An arginine in the N-terminal loop of the target, the nucleoid-associated protein IAA54_10665 from the Terrabacteria group, stands out in a site built largely from helices. The starting design, a helical minibinder of 89 residues, meets this positive charge with aspartates. All structures and outcomes described here are computational predictions, and none comes from an assay.

Target sequence: MKARLPQGYGSGGAANIQQLAKQAQKLQAQMDAINAELEVKEYSATAGGDAVKAVVTGKMEIKSLEIKPEVVDPEDIEMLSDLITAAVNEALRSASDDKEDRMEEISNGINMPGLF

Starting design: GEAEIRARFRAVLAFIRHYRNKHLARGSPLYREWAALAARLEAMSEDDPEYAGIDARYEEVDREIDREIKAKGMVPVLAMIIQLEAALA

Here is the predicted structure of the unmutated complex.
């Protein structure tokens, strides 16, 4: 297989291990900073037009649900449950996507000039 | 101490592997083509009249993969994986 990895990025010896430890600490600090930033960020989505609005946080916790009375029908609890589920899952997907995008930027080296 | 450094190495290695694996699992069309061309060349006789053309395409795709890796910043990430694996071995 002719796939190549870059020459000169390997390491050996005690000095390289100390440098690796500093690089790992810096990367972990970047990951922690992104997590802290995203924990307080809010993501919202709606279902049934705007009959249900869910707000979640980057901690993947539901912060609030806004439910219009027009979809609260004791004869059709399944529809209400479906609307809430859809709104919450979409908001969670947005939160998950944002975190994935931000972490992927770190892994691609865009936000790690001292690491690379 | 040493235990904390090793724990950090494991956490960072898991993080980097996740995004490397996700990138490769999305399947760069160039990487899949490269692998198919490599397999064809290995199975072919160098006397095959198509060998030179397939070999030229293989080299072209290989260079484009290098550009994609560099453009996505994966070169330092891959190097760091190698270093972390060696340190944890």
């Amino acid at each position: 297989m002719k796939a190549r990895l870059p020459q000169g990025y390997g390491s050996g010896g005690a000095a390289n291990i100390q440098q690796l430890a500093k690089q790992a600490q810096k990367l972990q600090a970047q990951m922690d900073a992104i997590n802290a930033e995203l924990e307080v960020k809010e993501y919202s989505a709606t279902a049934g037009g705007d009959a249900v609005k869910a707000v979640v946080t980057g901690k993947m916790e539901i912060k609030s649900l806004e439910i219009k009375p027009e979809v609260v029908d004791p004869e059709d609890i399944e529809m209400l449950s479906d609307l809430i589920t859809a709104a919450v899952n979409e908001a969670l997907r947005s939160a998950s996507d944002d975190k994935e995008d931000r972490m992927e930027e770190i892994s691609n080296g865009i936000n790690m000039p001292g690491l690379f | 101490g040493e235990a904390e450094i090793r724990a950090r190495f494991r956490a960072v290695l898991a993080f980097i592997r996740h995004y490397r694996n996700k990138h490769l699992a999305r399947g760069s069309p160039l990487y899949r083509e490269w692998a198919a061309l490599a397999a064809r060349l290995e199975a072919m006789s160098e006397d095959d009249p198509e060998y030179a053309g397939i070999d030229a395409r293989y080299e072209e795709v290989d260079r484009e993969i290098d550009r994609e890796i560099k453009a996505k910043g994966m070169v330092p990430v891959l190097a760091m994986i190698i270093q972390l694996e060696a340190a944890l071995a």

The arginine is target Arg4, and it forms salt bridges with Asp62 and Asp66 in helix 3 of the binder. Binder helices 1 and 4 cover a mostly nonpolar stretch of target helix that includes Leu20, Ala24 and Leu27. Helix 1 also reaches target Met103, Ile106 and the acidic Glu100 and Glu104, while helix 4 lies against target Leu5, Pro6 and Tyr9. Every substitution below is in the binder, and each design is built on and compared with the running best, initially the starting design.

With p.Gly73Thr/p.Leu84Tyr, the design ranks lower. In the starting binder, Gly73 sits in a loop and has no consistent contact with the target, while Leu84 in helix 4 rests on target Leu20. The variant cannot be placed reliably, so its contacts are unknown. Threonine may restrict the loop, or tyrosine may be too large for the space beside Leu20, but the two effects cannot be separated here.

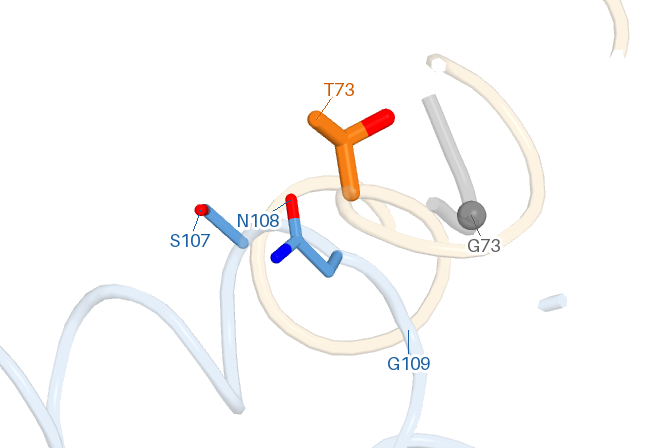
The p.Gly73Thr substitution is overlaid on the earlier design's pose, with the old side chain in gray, the new one in orange and target Ser107, Asn108 and Gly109 in blue. Each close-up shows one of several predicted models, with close polar atoms joined by dashes; some don't hold up in repeat predictions, and the text doesn't count them.

The single substitution p.Gly73Met is predicted to diminish binding. The glycine has no regular target partner to lose, and the model gives no dependable arrangement for the methionine variant. Glycine can adopt backbone angles that other residues find costly, so one plausible reading is that the binder loop leading into helix 4 needs that freedom. This would also fit the design carrying threonine.

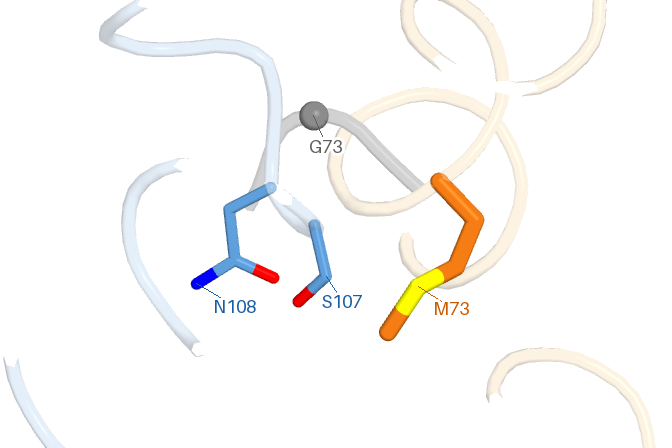
Here p.Gly73Met is laid onto the earlier design's pose near target Ser107 and Asn108.

Predicted affinity falls with p.Gln83Ala/p.Leu84Arg. Both original residues lie in binder helix 4 and touch target Leu20, and the way the variant sits on the target is uncertain. Alanine offers less surface than glutamine, and arginine would bring a charge beside a nonpolar side chain. Either could spoil the cover over Leu20, and the starting design remains the running best.

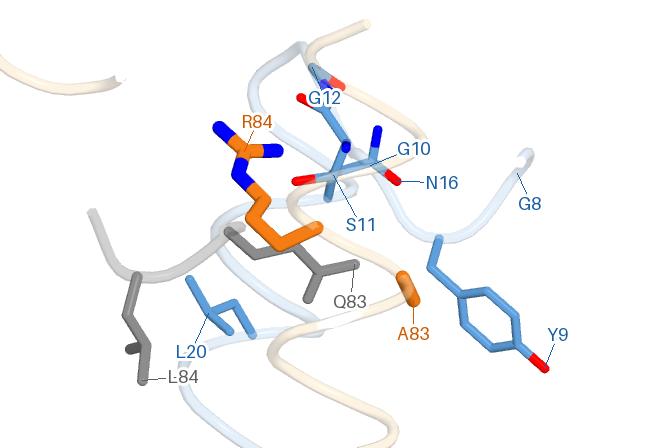
The p.Gln83Ala/p.Leu84Arg pair is superimposed on the earlier design's pose, with target Gly8 through Gly12, Asn16 and Leu20.

The design carrying p.Arg8Thr ranks far higher and becomes the running best. Arg8, in binder helix 1, lies against target Ala24, Gln25 and Gln28 and hydrogen bonds to Gln28. Threonine keeps the same neighbors, though without that bond in this model. Along the helix, binder Val12 gains contact with target Gln28, binder Ile16 trades target Leu27 for Ile110, and binder Tyr19 gains a hydrogen bond to target Asn108. Binder Phe15 loses contact with target Leu27 and Ser107. A compact side chain at position 8 may let helix 1 settle better than a long, charged one does.

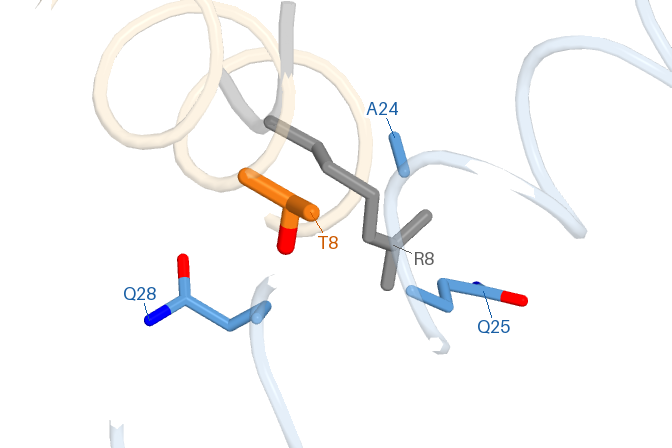
Position 8 is shown with p.Arg8Thr beside target Ala24, Gln25 and Gln28.

Adding p.Ile69Val makes the modelled interaction weaker. Ile69 in binder helix 3 reaches target Pro6, whereas valine, shorter by one carbon, makes no lasting contact with the target. The hydrogen bond from binder Tyr19 to target Asn108 also disappears. The extra length of isoleucine seems to be needed to meet the proline ring, and Ile69 stays.

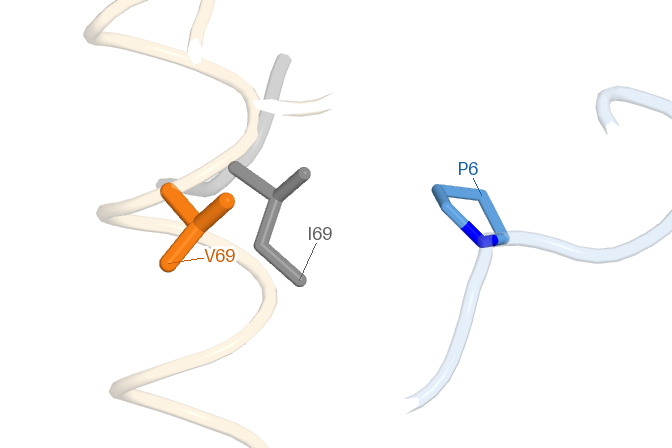
This view shows p.Ile69Val with target Pro6.

With p.Ile65Leu, the ranking is about the same. Ile65 in binder helix 3 only grazes target Arg4, and the leucine grazes target Pro6 instead as the binder shifts position. Binder Trp34 picks up target Leu5 and Pro6, and binder Tyr51 picks up target Lys2. However, binder Asp66 loses its salt bridge to target Arg4 and its contact with Pro6, and binder Tyr19 loses a hydrogen bond to target Asn111. The gains and losses may cancel, and the running best is unchanged.

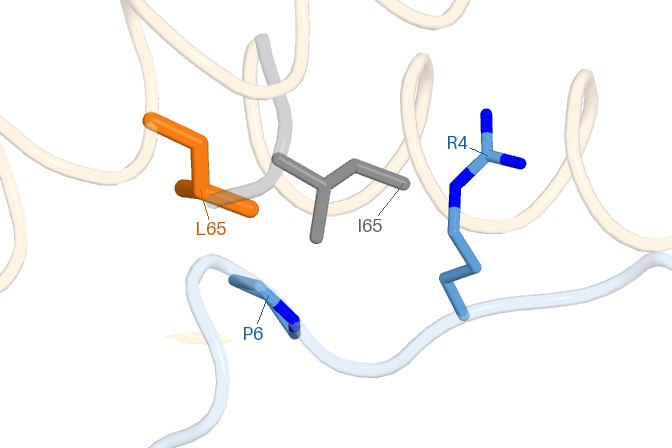
Target Arg4 and Pro6 are drawn around p.Ile65Leu.

The pair p.Ile16Leu/p.Arg20Glu is predicted to boost binding, and both substitutions are carried forward. Both are in binder helix 1. Ile16 rests on target Ile110, which leucine only brushes. Binder Arg20 has glancing contact with target Met1 and Ala3, and glutamate keeps only the one with Ala3. Nearby, binder Phe15 regains target Ser107, and binder Tyr19 settles against target Glu100 and Met103 while giving up hydrogen bonds to Asn108 and Asn111. Binder Lys70 loses target Tyr9. Helix 1 may sit better overall, or glutamate may suit the target's positively charged N terminus, but neither substitution can be credited alone.

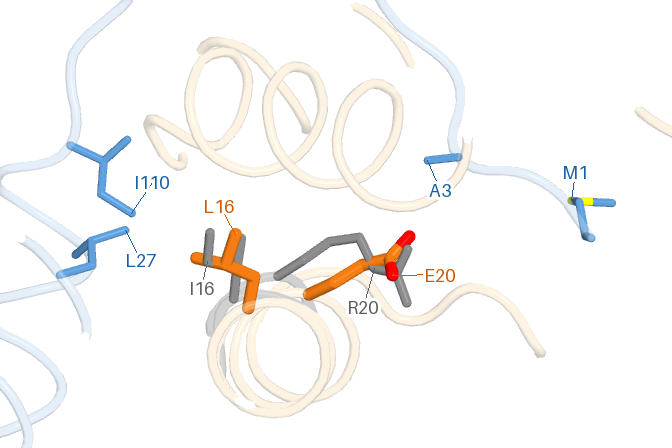
The p.Ile16Leu/p.Arg20Glu pair appears with target Met1, Ala3, Leu27 and Ile110.

A design with p.Met80His is less likely to bind, by the model. Met80 in binder helix 4 stretches across target Leu20, Gln23, Ala24 and Leu27, but histidine leaves that patch and touches target Phe116. Binder Tyr19 also loses its packing against target Glu100, Met103 and Glu104, although binder Phe15 gains target Leu27 and binder Val77 gains target Ile110. Flexible, nonpolar methionine probably follows this helical surface in a way that a rigid, polar ring cannot, and it is retained.

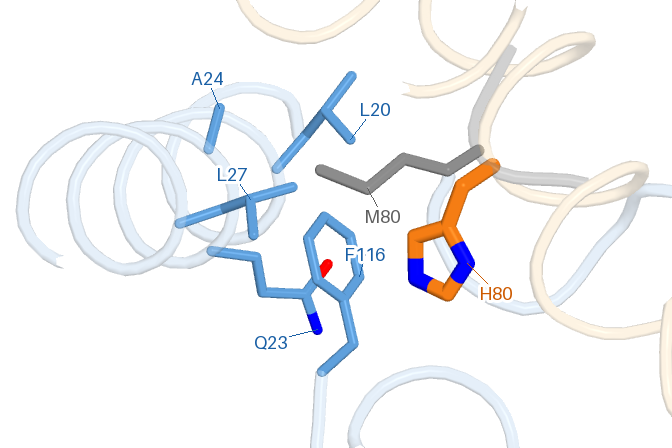
The close-up of p.Met80His includes target Leu20, Gln23, Ala24, Leu27 and Phe116.

Predicted affinity holds roughly steady with p.Gln83His. In the running best, Gln83 of helix 4 touches target Ala15, Leu20 and Leu115. Histidine keeps these and adds hydrogen bonds to the target backbone at Ser11 and Leu115. Binder Lys70, Pro76 and Ala79 also gain target Tyr9, Phe116 and Leu5, respectively. The contacts do not explain why this fuller interface brings no advantage, and the substitution is not kept.

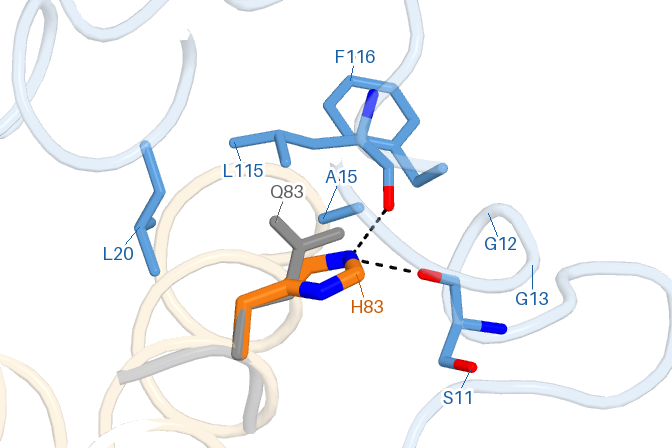
Target Ser11, Ala15, Leu20, Leu115 and Phe116 are among the residues drawn with p.Gln83His.

The p.Ile81Phe design ranks lower. Isoleucine and phenylalanine both touch target Ala3 from binder helix 4, but the variant loses a hydrogen bond between binder Arg26 and the backbone of target Lys2. The larger ring finds no new partner and may disturb the way the target's N terminus lies along the binder.

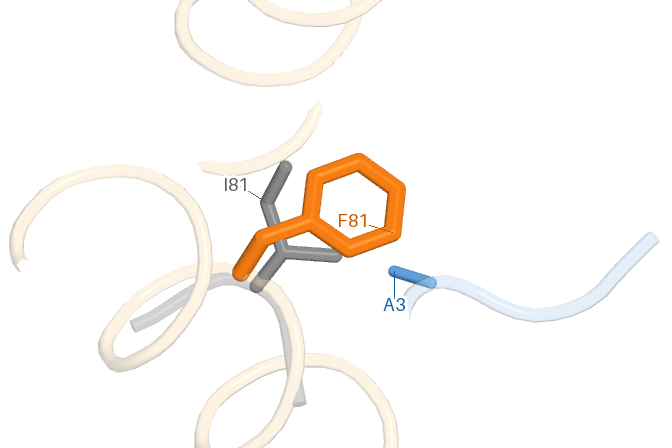
The p.Ile81Phe substitution is shown next to target Ala3.

With p.Lys70Val/p.Ile81Val, the modelled interaction is about as strong as before. Lys70 in binder helix 3 contacts target Pro6, and valine there contacts both Pro6 and Tyr9. Binder Val81 still meets target Ala3. Target Met1 gains a backbone hydrogen bond from binder Arg26 and a contact with binder Tyr31. Position 81 appears to accept a smaller side chain more readily than a larger one, though the change at 70 could be masking a cost. Neither valine is carried forward.

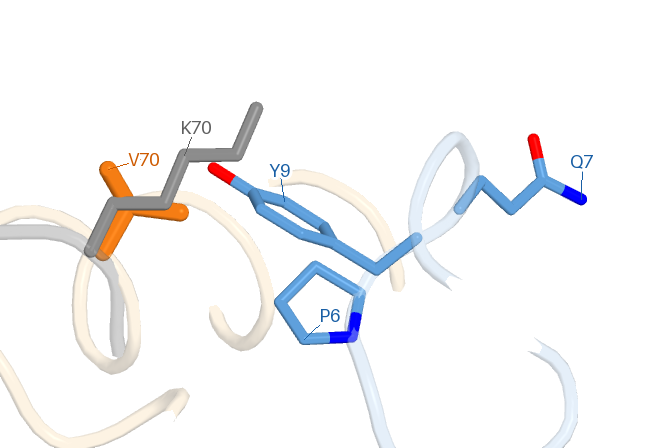
This close-up shows p.Lys70Val with target Pro6, Gln7 and Tyr9.

For p.Phe15Val, predicted affinity falls. The ring of Phe15 in binder helix 1 spans target Met31, Met103, Ile106 and Ser107, linking helical stretches that are far apart in sequence. Valine reaches only Met31. Being nonpolar is apparently not enough here, since the side chain also has to be large enough to bridge the patch, so Phe15 stays.

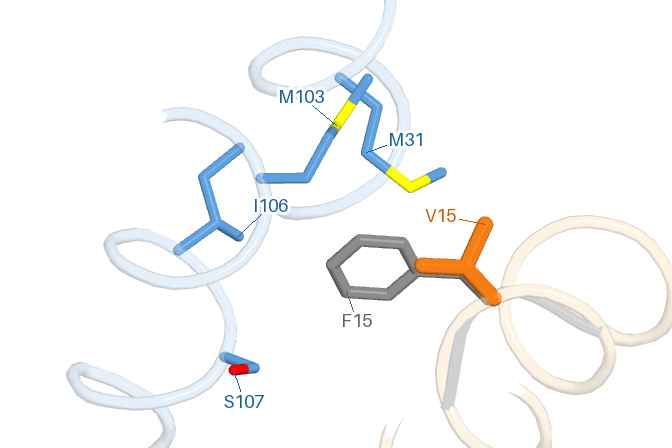
Target Met31, Met103, Ile106 and Ser107 frame p.Phe15Val.

The substitution p.Ala87Val leaves the ranking essentially unchanged. Both alanine and valine, in binder helix 4, make only marginal contact with target Ile17 and Leu20, so the added bulk probably buries little surface. A hydrogen bond from binder Thr8 to target Gln28, seen in the running best, is lost at no evident cost. The alanine is kept.

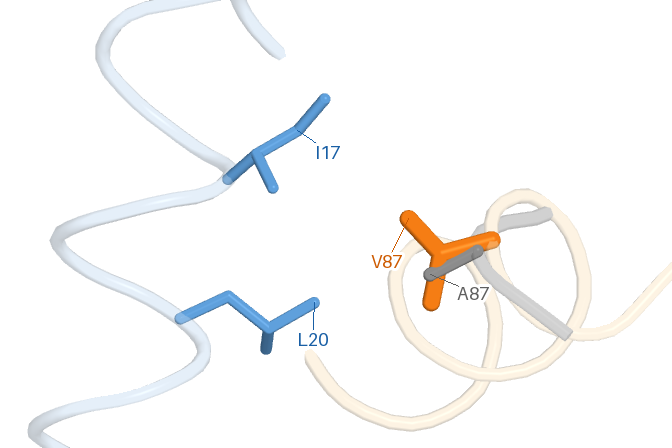
The p.Ala87Val substitution is drawn with target Ile17 and Leu20.

With p.Val12Phe, the design is far less likely to bind, by the model. Val12 in binder helix 1 fits against target Ala24, Leu27 and Gln28, and the phenylalanine variant yields no trustworthy placement on the target. The likely reason is crowding: where two helices approach closely enough for valine to fill the gap, an aromatic ring would push them apart.

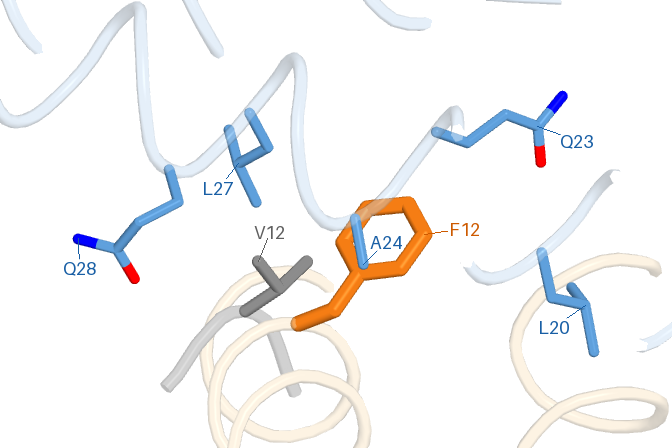
The view of p.Val12Phe includes target Leu20, Gln23, Ala24, Leu27 and Gln28.

Made again, now on the running best that contains Leu16 and Glu20, p.Ile65Leu ranks higher and is carried forward. In this background both isoleucine and leucine lie against target Arg4. Binder Lys70 gains target Tyr9 and binder Ala79 gains target Leu5, while binder Arg26 loses its contact with target Met1 and its hydrogen bond to the backbone of Lys2. Leucine's different branching may seat the target's N-terminal loop more favorably. Because the same substitution is neutral in the earlier background, any such benefit seems to depend on the rest of the binder.

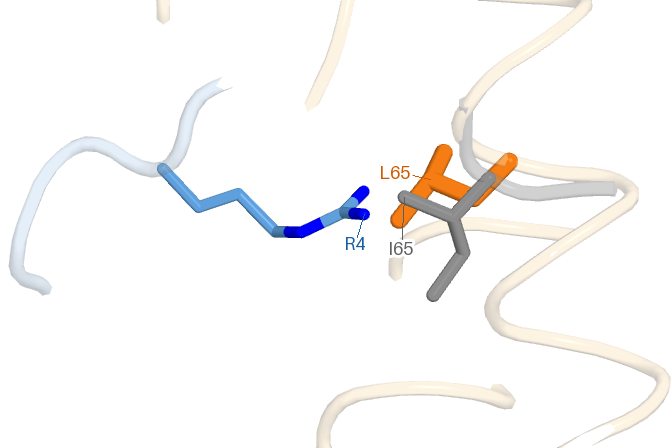
Here p.Ile65Leu is shown beside target Arg4.

The p.Phe9Tyr design ranks about level with the running best. Either ring, in binder helix 1, covers target Leu20, Ala21 and Ala24, and in the variant binder Ile5 also reaches target Ala21 and Gln25. The added hydroxyl makes no hydrogen bond to the target, which suggests that the ring does the work. Phe9 is retained.

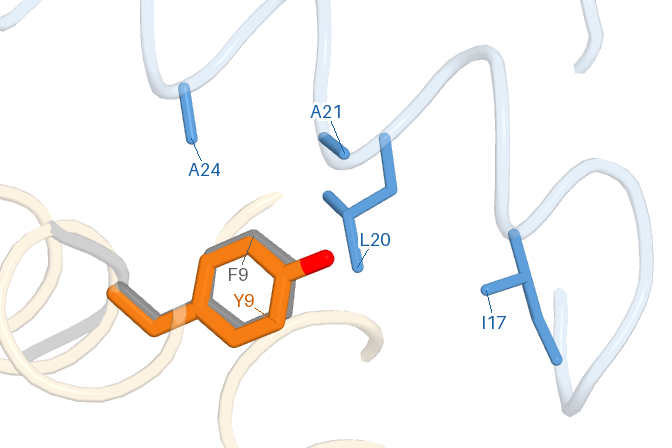
The p.Phe9Tyr substitution appears with target Ile17, Leu20, Ala21 and Ala24.

The best design overall carries p.Arg8Thr/p.Ile16Leu/p.Arg20Glu/p.Ile65Leu. It ranks far higher than the starting design, and its interface is predicted with confidence.

Best design: GEAEIRATFRAVLAFLRHYENKHLARGSPLYREWAALAARLEAMSEDDPEYAGIDARYEEVDRELDREIKAKGMVPVLAMIIQLEAALA

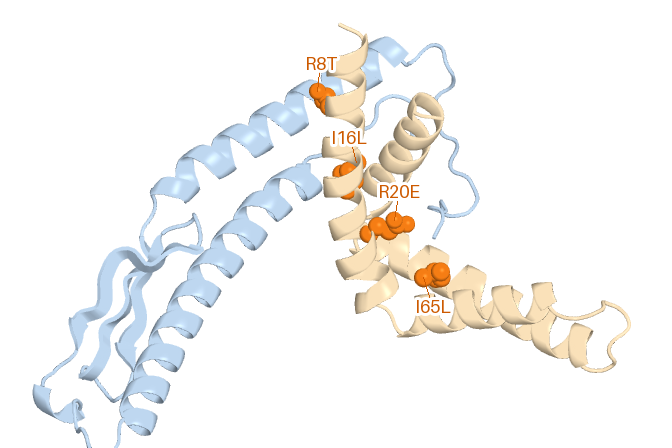
The whole complex is shown with the target in pale blue, the binder in pale orange and the side chains that differ from the starting design as orange spheres.

Against this target, the predictions favor a helix 1 whose side chains are closely matched in size to the surface beneath them. That means compact threonine at binder position 8 and valine at 12 over target Ala24 and Gln28, an aromatic ring at 9, and a large nonpolar residue such as phenylalanine at 15 to span target Met31, Met103 and Ile106. In helix 4, they favor flexible methionine at 80, with Leu84 helping to cover target Leu20. Along the target's N-terminal loop, they favor isoleucine at 69 against Pro6 and leucine at 65 against Arg4, the latter in a binder that also has Leu16 and Glu20.

The best model also pairs binder Asp62 and Asp66 with target Arg4, and binder His18, Tyr19, Lys22 and His23 with the acidic patch at target Glu100 and Glu104, although no substitution tests those binder positions. The predictions argue against arginine at 8, a bulky ring at 12 or 81, shortening 15 or 69, a polar ring at 80 and replacing Gly73. Tyrosine and arginine at 84 are also suspect, though each appears only alongside another substitution.